Mutating a minibinder against a DUF2642 protein

The target is a DUF2642 domain-containing protein from Lactobacillaceae.

Target sequence: MDMEQLKPIEASILQAYELNCVVQLTLSDGRQPSGLIAAVNDHQLLLNQQAGVVNQVALDDVTAIDFLAQSWWQR

Starting binder sequence: SKKLLKIFLELVEAAKKYKDDEEKLLSAQKKIFKKYMEEEKDEEKKPRLKAFILNIIYSLMGKSKEELKKAEENADEIVDKYAKIFKIDD

Every structure and every effect on binding described here is computed, not measured.

1. Problem: Does mutating binder Leu26 to Glu hurt or help binding? Solution: It is predicted to help greatly, and the mutant becomes the incumbent, the design that further mutations build on. Leu26, in helix 2, lies against target Trp73, whereas Glu26 meets target Trp72 and forms a salt bridge with target Arg75. Binder Gln29 and Lys30 also switch to Trp72, so the gain may owe more to this rearrangement than to the charge.

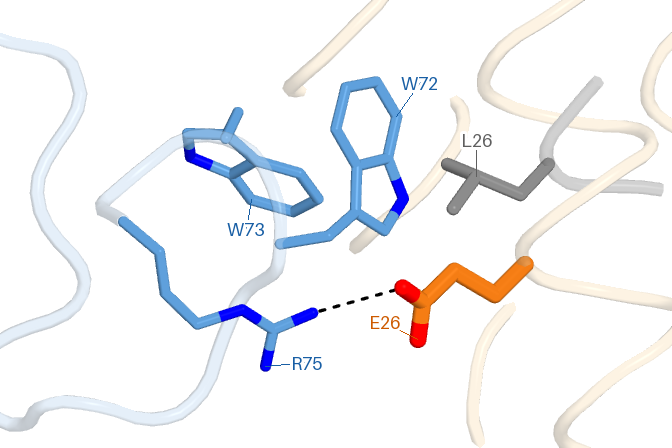
Binder Leu26 (gray) to Glu (orange), with target Trp72, Trp73 and Arg75 (blue). In every panel, a dashed line is a polar contact in that particular model; the text follows the consensus of the predictions, so the two can differ.

2. Problem: Is binder Ala51 to Ser a neutral change? Solution: No, it is predicted to be detrimental, and the incumbent stays. This helix 3 alanine only grazes target Asn20, while serine hydrogen bonds to it. The new bond may not repay the cost of taking polar groups out of water.

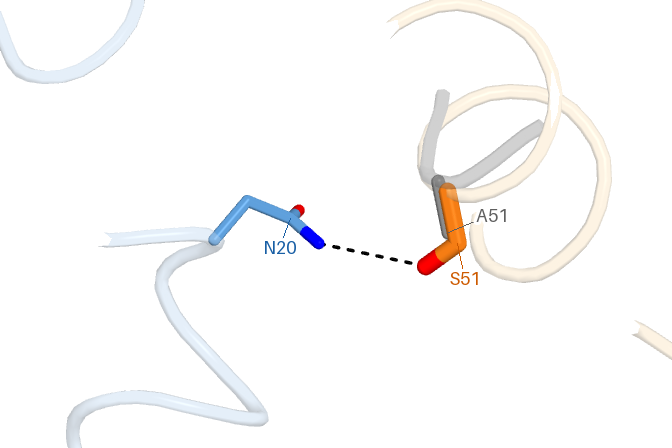
Binder Ala51 to Ser, with target Asn20.

3. Problem: Do binder Glu26 to Arg, Ala51 to Asp, Ile57 to Asn and Tyr82 to His together weaken the interaction? Solution: Yes, predicted binding falls sharply, and all are discarded. Arg26 puts a positive charge beside target Arg75, and His82 loses the tyrosine's hydrogen bond to target Asn48. Asn57 trades target Trp73 for Trp72, while Asp51 bonds to target Tyr17. Repulsion and lost hydrophobic packing are plausible causes, but no mutation is isolated.

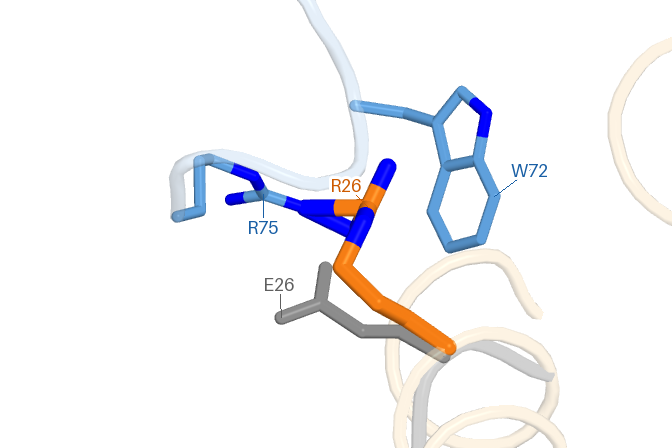
Binder Glu26 to Arg, with target Trp72 and Arg75 and the old binder laid onto the new pose.

4. Problem: Should I expect binder Phe33 to Trp to leave binding intact? Solution: Expect a large change for the worse, so Phe33 stays. Either ring rests on target Trp72 from helix 2, but the mutant loses the hydrogen bond between binder Tyr82 and target Asn48. The bulkier ring may unsettle the fit, though the contacts hardly explain so large a drop.

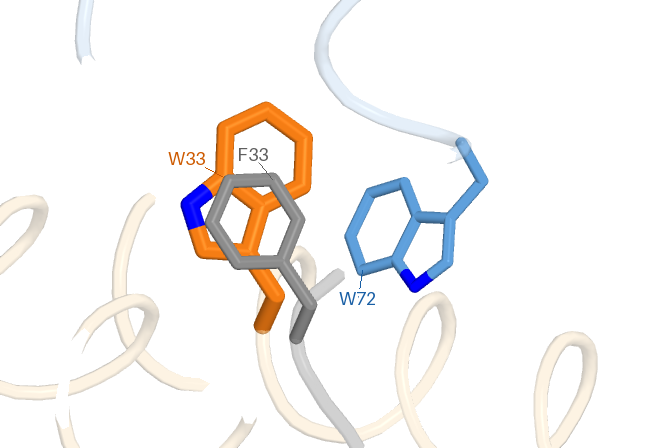
Binder Phe33 to Trp, with target Trp72.

5. Problem: Could binder Glu26 to Ala, Leu54 to Asn, Ile85 to Thr and Phe86 to Val weaken the interaction? Solution: Yes, they are predicted to weaken it severely, and the incumbent stands. Ala26 forfeits the salt bridge, Asn54 brings a polar group against target Trp73, and Thr85 and Val86 retreat from target Ala38. Binder Ser59 also loses its backbone hydrogen bond with target Ala51. The blame cannot be divided among the mutations.

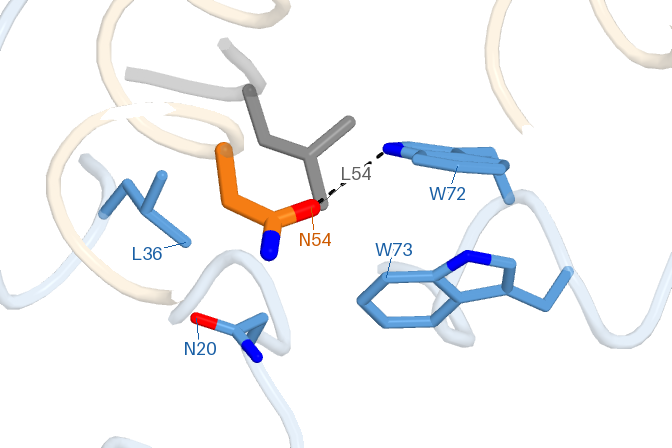
Binder Leu54 to Asn, with target Asn20, Leu36, Trp72 and Trp73.

6. Problem: With Met61 changed to Gln, does the binder hold on any differently? Solution: Yes, its modelled hold loosens, so methionine remains. From the loop after helix 3, Met61 leans on target Gln50 and makes a backbone hydrogen bond with target Ala51. Glutamine keeps little of the packing and loses the bond, which probably accounts for the decline.

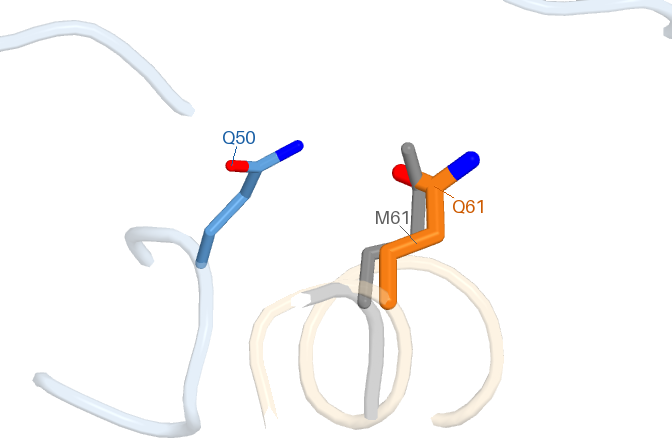
Binder Met61 to Gln, with target Gln50.

7. Problem: Does binder Leu54 to Asn alone hurt or help? Solution: It hurts predicted binding badly and is dropped. Both side chains reach target Asn20 and Trp73 from helix 3, and asparagine adds a hydrogen bond to Asn20. However, binder Glu26 loses its salt bridge, and binder Ser59 its backbone bonds with target Ala51 and Gly52. Leucine's nonpolar bulk seems to seat the surrounding interface.

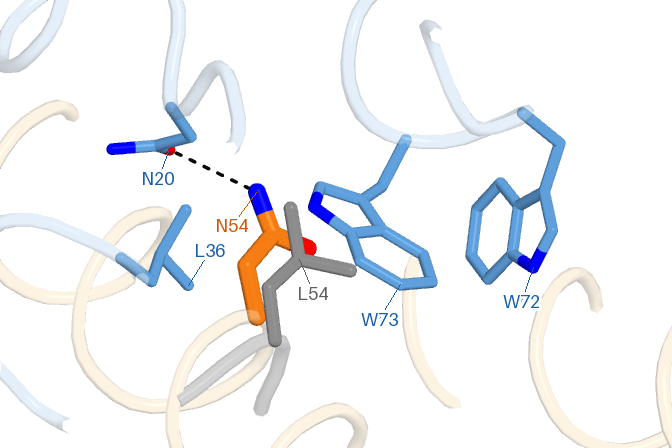
Binder Leu54 to Asn, with target Asn20, Leu36, Trp72 and Trp73.

8. Problem: Are binder Glu26 to Asn, Lys30 to Leu, Leu54 to Asn and Ile85 to Leu neutral together? Solution: No, they are computed to be highly detrimental, and none is kept. This mutant cannot be placed reliably on the target, so its contacts are unknown. Asn54, damaging by itself, is a likely contributor.

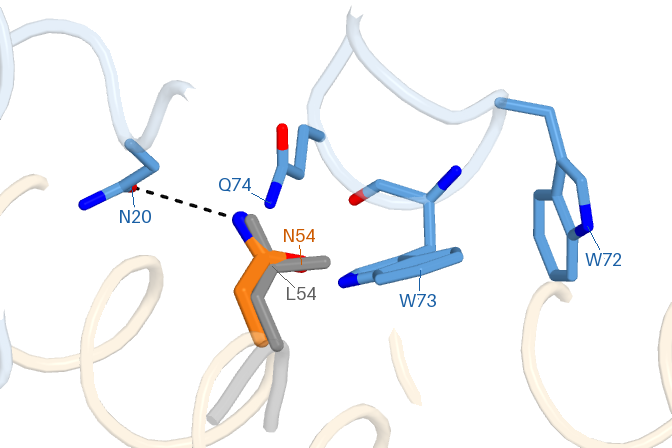
Binder Leu54 to Asn, with target Asn20, Trp72, Trp73 and Gln74.

9. Problem: Does binder Tyr82 to Trp weaken the interaction? Solution: No, the predicted interaction tightens, making this mutant the incumbent. Tyr82, in helix 4, hydrogen bonds to target Asn48, whereas tryptophan spreads across target strand residues Ala38, Asn48 and Val54. Covering this largely nonpolar patch appears to be worth more than the bond.

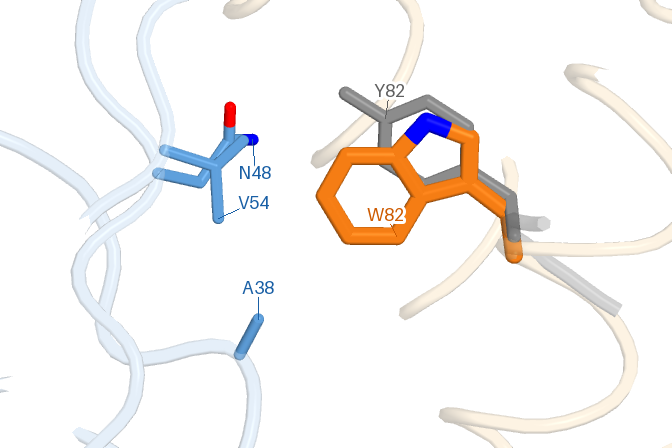
Binder Tyr82 to Trp, with target Ala38, Asn48 and Val54.

10. Problem: Should I expect binder Glu66 to Lys to change binding? Solution: Expect it to leave binding intact, and the incumbent stays. Neither residue makes lasting contact with the target from this helix 4 position, which is probably why reversing the charge matters little.

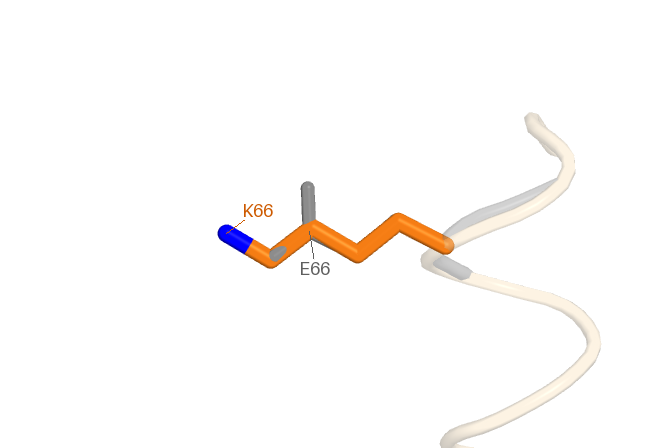
Binder Glu66 to Lys, with no target residue close enough to draw.

11. Problem: Could binder Gln29 to Ala weaken the interaction? Solution: Yes, a large loss is predicted, so Gln29 is retained. Glutamine both lies against target Trp72 and hydrogen bonds to it, while alanine scarcely reaches it. Binder Leu54 and Ile57 also lose contact with target Trp72 and Trp73, respectively, suggesting that Gln29 helps organize the packing around both rings.

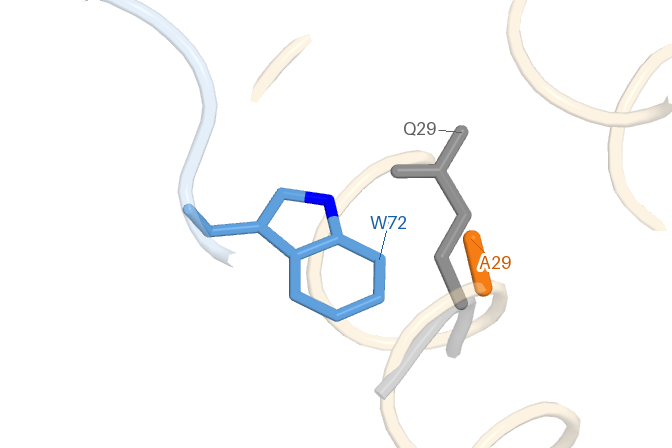
Binder Gln29 to Ala, with target Trp72.

12. Problem: With Ser1 to Gly, Leu5 to Lys, Lys63 to Met and Lys81 to Phe, does the binder hold on differently? Solution: Yes, it is predicted to hold on better, and all four enter the incumbent. Binder positions 1 and 5 stay off the interface. In the loop, Met63 touches target Ala51 as lysine does, while Phe81 in helix 4 newly brushes target Leu46 and Val54. Extra nonpolar surface may help, but no single mutation can take the credit.

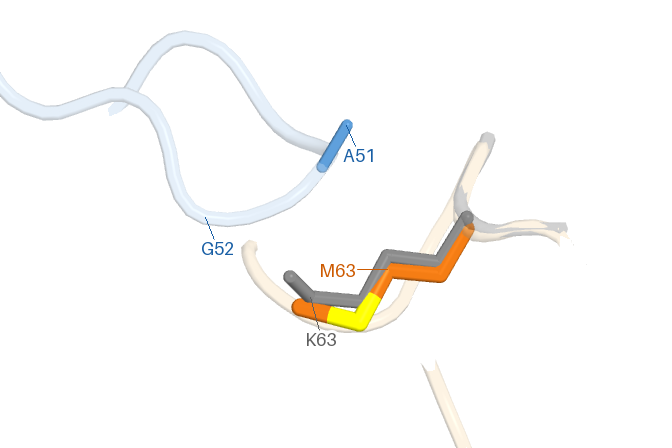
Binder Lys63 to Met, with target Ala51 and Gly52.

13. Problem: Does binder Tyr58 to Phe hurt or help? Solution: Neither, by prediction, so tyrosine stays. From helix 3, either ring nestles among target Val22, Gly35, Leu36, Asn48, Gln49, Gln50 and Trp73. The ring apparently does the work, with little need for the hydroxyl.

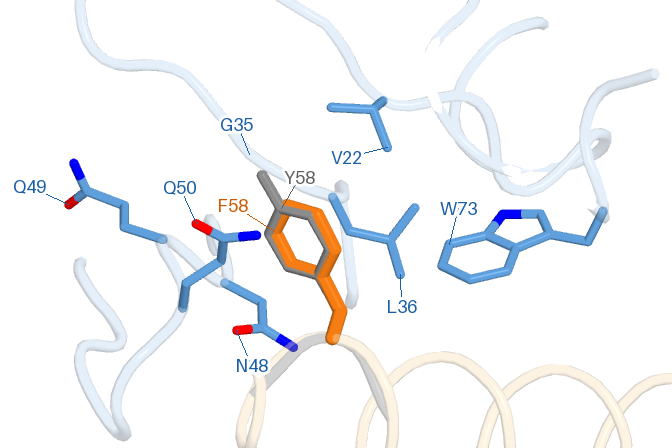
Binder Tyr58 to Phe, with target Val22, Gly35, Leu36, Asn48, Gln49, Gln50 and Trp73.

14. Problem: Is combining binder Glu26 to Asp, Lys50 to Arg, Tyr58 to Thr and Ser59 to Asp neutral? Solution: No, it is predicted to be very detrimental, and the incumbent stands. Thr58 misses target Val22, Gly35, Gln49 and Trp73, while binder positions 26, 29 and 30 largely release target Trp72. Asp59 preserves the backbone bonds, and Arg50 gains a hydrogen bond to target Asn20. Lost packing probably dominates, though the mutations are not separated.

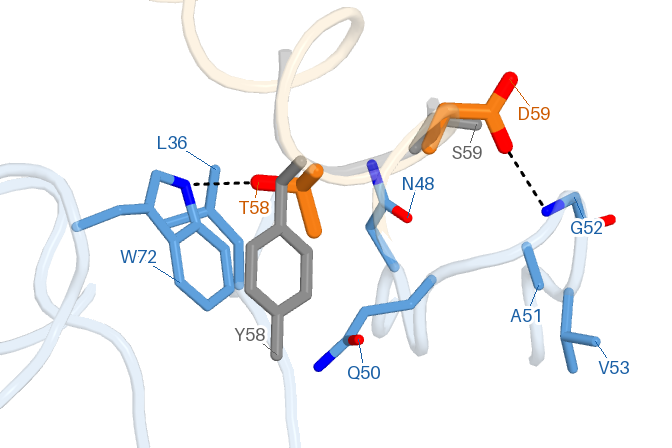
Binder Tyr58 to Thr and Ser59 to Asp, with target Leu36, Asn48, Gln50, Ala51, Gly52, Val53 and Trp72.

15. Problem: Does binder Glu26 to Ile weaken the interaction? Solution: No, the modelled interaction is essentially unaffected, and Glu26 stays. In this incumbent, glutamate rests on target Trp72 without the earlier salt bridge, and isoleucine does likewise. A negative charge therefore seems unnecessary here.

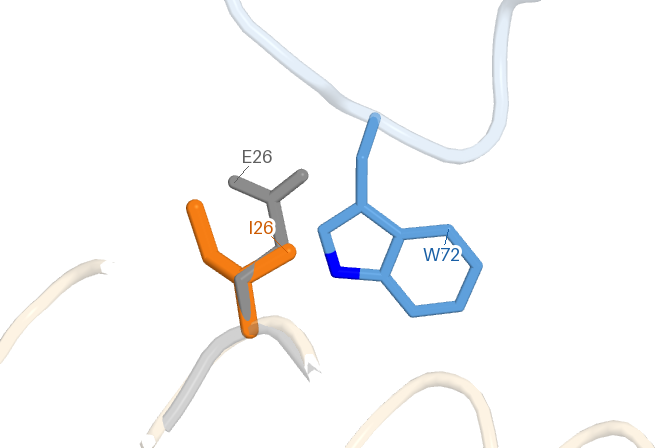
Binder Glu26 to Ile, with target Trp72.

16. Problem: Should I expect binder Ile57 to Leu to leave binding intact, or change it? Solution: Expect it to stay intact, leaving the incumbent unchanged. Leucine keeps this helix 3 contact with target Trp73 and also reaches Trp72. Similar size and hydrophobicity presumably let either residue serve.

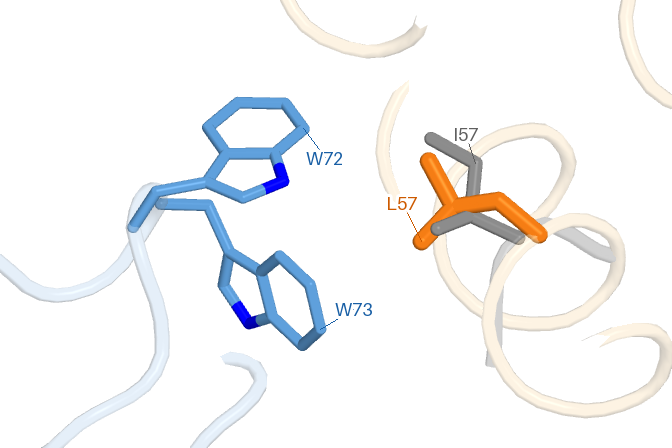
Binder Ile57 to Leu, with target Trp72 and Trp73.

17. Problem: Could binder Met61 to Ile weaken the interaction? Solution: That is unlikely, as predicted binding stays similar, and Met61 remains. Unlike glutamine, isoleucine preserves both the packing against target Gln50 and the backbone bond with target Ala51, which may explain why it is tolerated.

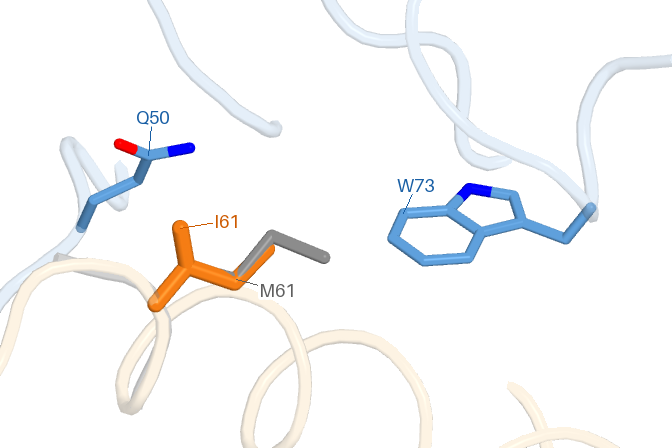
Binder Met61 to Ile, with target Gln50 and Trp73.

18. Problem: With Lys30 to Tyr, Lys50 to His, Leu54 to Val and Asn55 to Ile, does the binder hold on differently? Solution: Yes, its predicted hold is far weaker, and the mutant is set aside. Ile55 cannot make asparagine's side-chain hydrogen bond to target Asn48, Val54 no longer reaches target Asn20, and binder Gln29 loses its bond to target Trp72. Contacts at binder positions 30 and 50 change little, but any of the mutations could contribute.

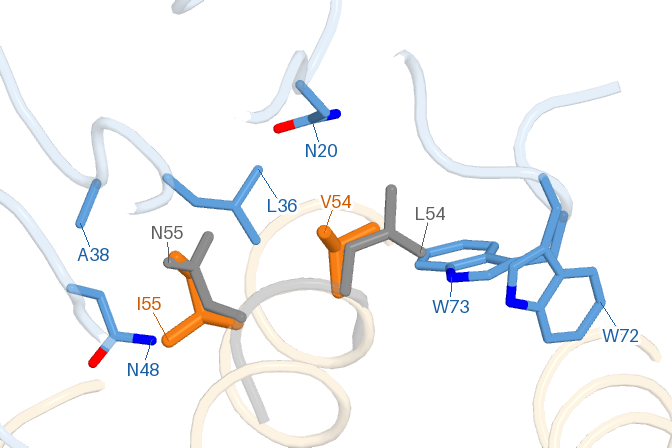
Binder Asn55 to Ile and Leu54 to Val, with target Asn20, Leu36, Ala38, Asn48, Trp72 and Trp73.

19. Problem: Does binder Met61 to Ser hurt or help? Solution: It is predicted to do neither, and the incumbent stays. Even small, polar serine maintains the contact with target Gln50 and the backbone bond with target Ala51. Backbone placement seems to matter more here than side-chain size.

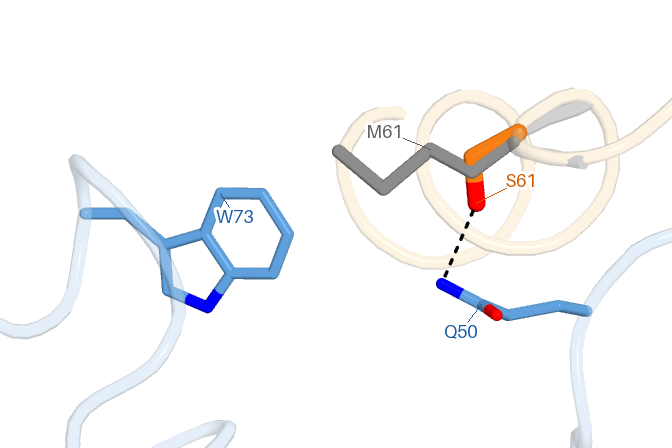
Binder Met61 to Ser, with target Gln50 and Trp73.

The best design overall is mutant 12, predicted to bind far better than the start, with a confidently modelled interface. It carries Ser1 to Gly, Leu5 to Lys, Leu26 to Glu, Lys63 to Met, Lys81 to Phe and Tyr82 to Trp.

Final binder sequence: GKKLKKIFLELVEAAKKYKDDEEKLESAQKKIFKKYMEEEKDEEKKPRLKAFILNIIYSLMGMSKEELKKAEENADEIVDFWAKIFKIDD

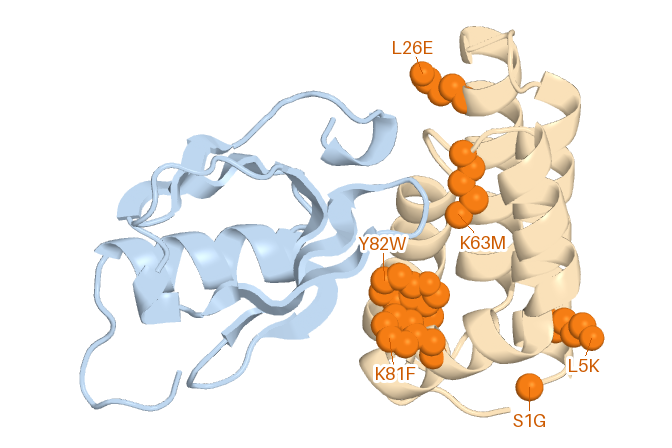
The final complex, with the target pale blue, the binder pale orange and side chains that differ from the start as orange spheres.

The predictions favor a binder that encloses target Trp72 and Trp73, using Gln29 for hydrogen bonding and Phe33, Leu54 and either Ile or Leu at 57 for hydrophobic packing. Glu or Ile serves at binder position 26. Against the target's strands, they favor an aromatic ring at binder position 58, tryptophan at 82 and, less certainly, Asn55 bonded to target Asn48. They also favor keeping the backbone of binder positions 59 and 61 paired with the target loop at Ala51 and Gly52. They disfavor the binder mutations Gln29 to Ala, Phe33 to Trp, Ala51 to Ser, Leu54 to Asn and Met61 to Gln, and no mutant that adds a hydrogen bond to target Asn20 is predicted to bind better.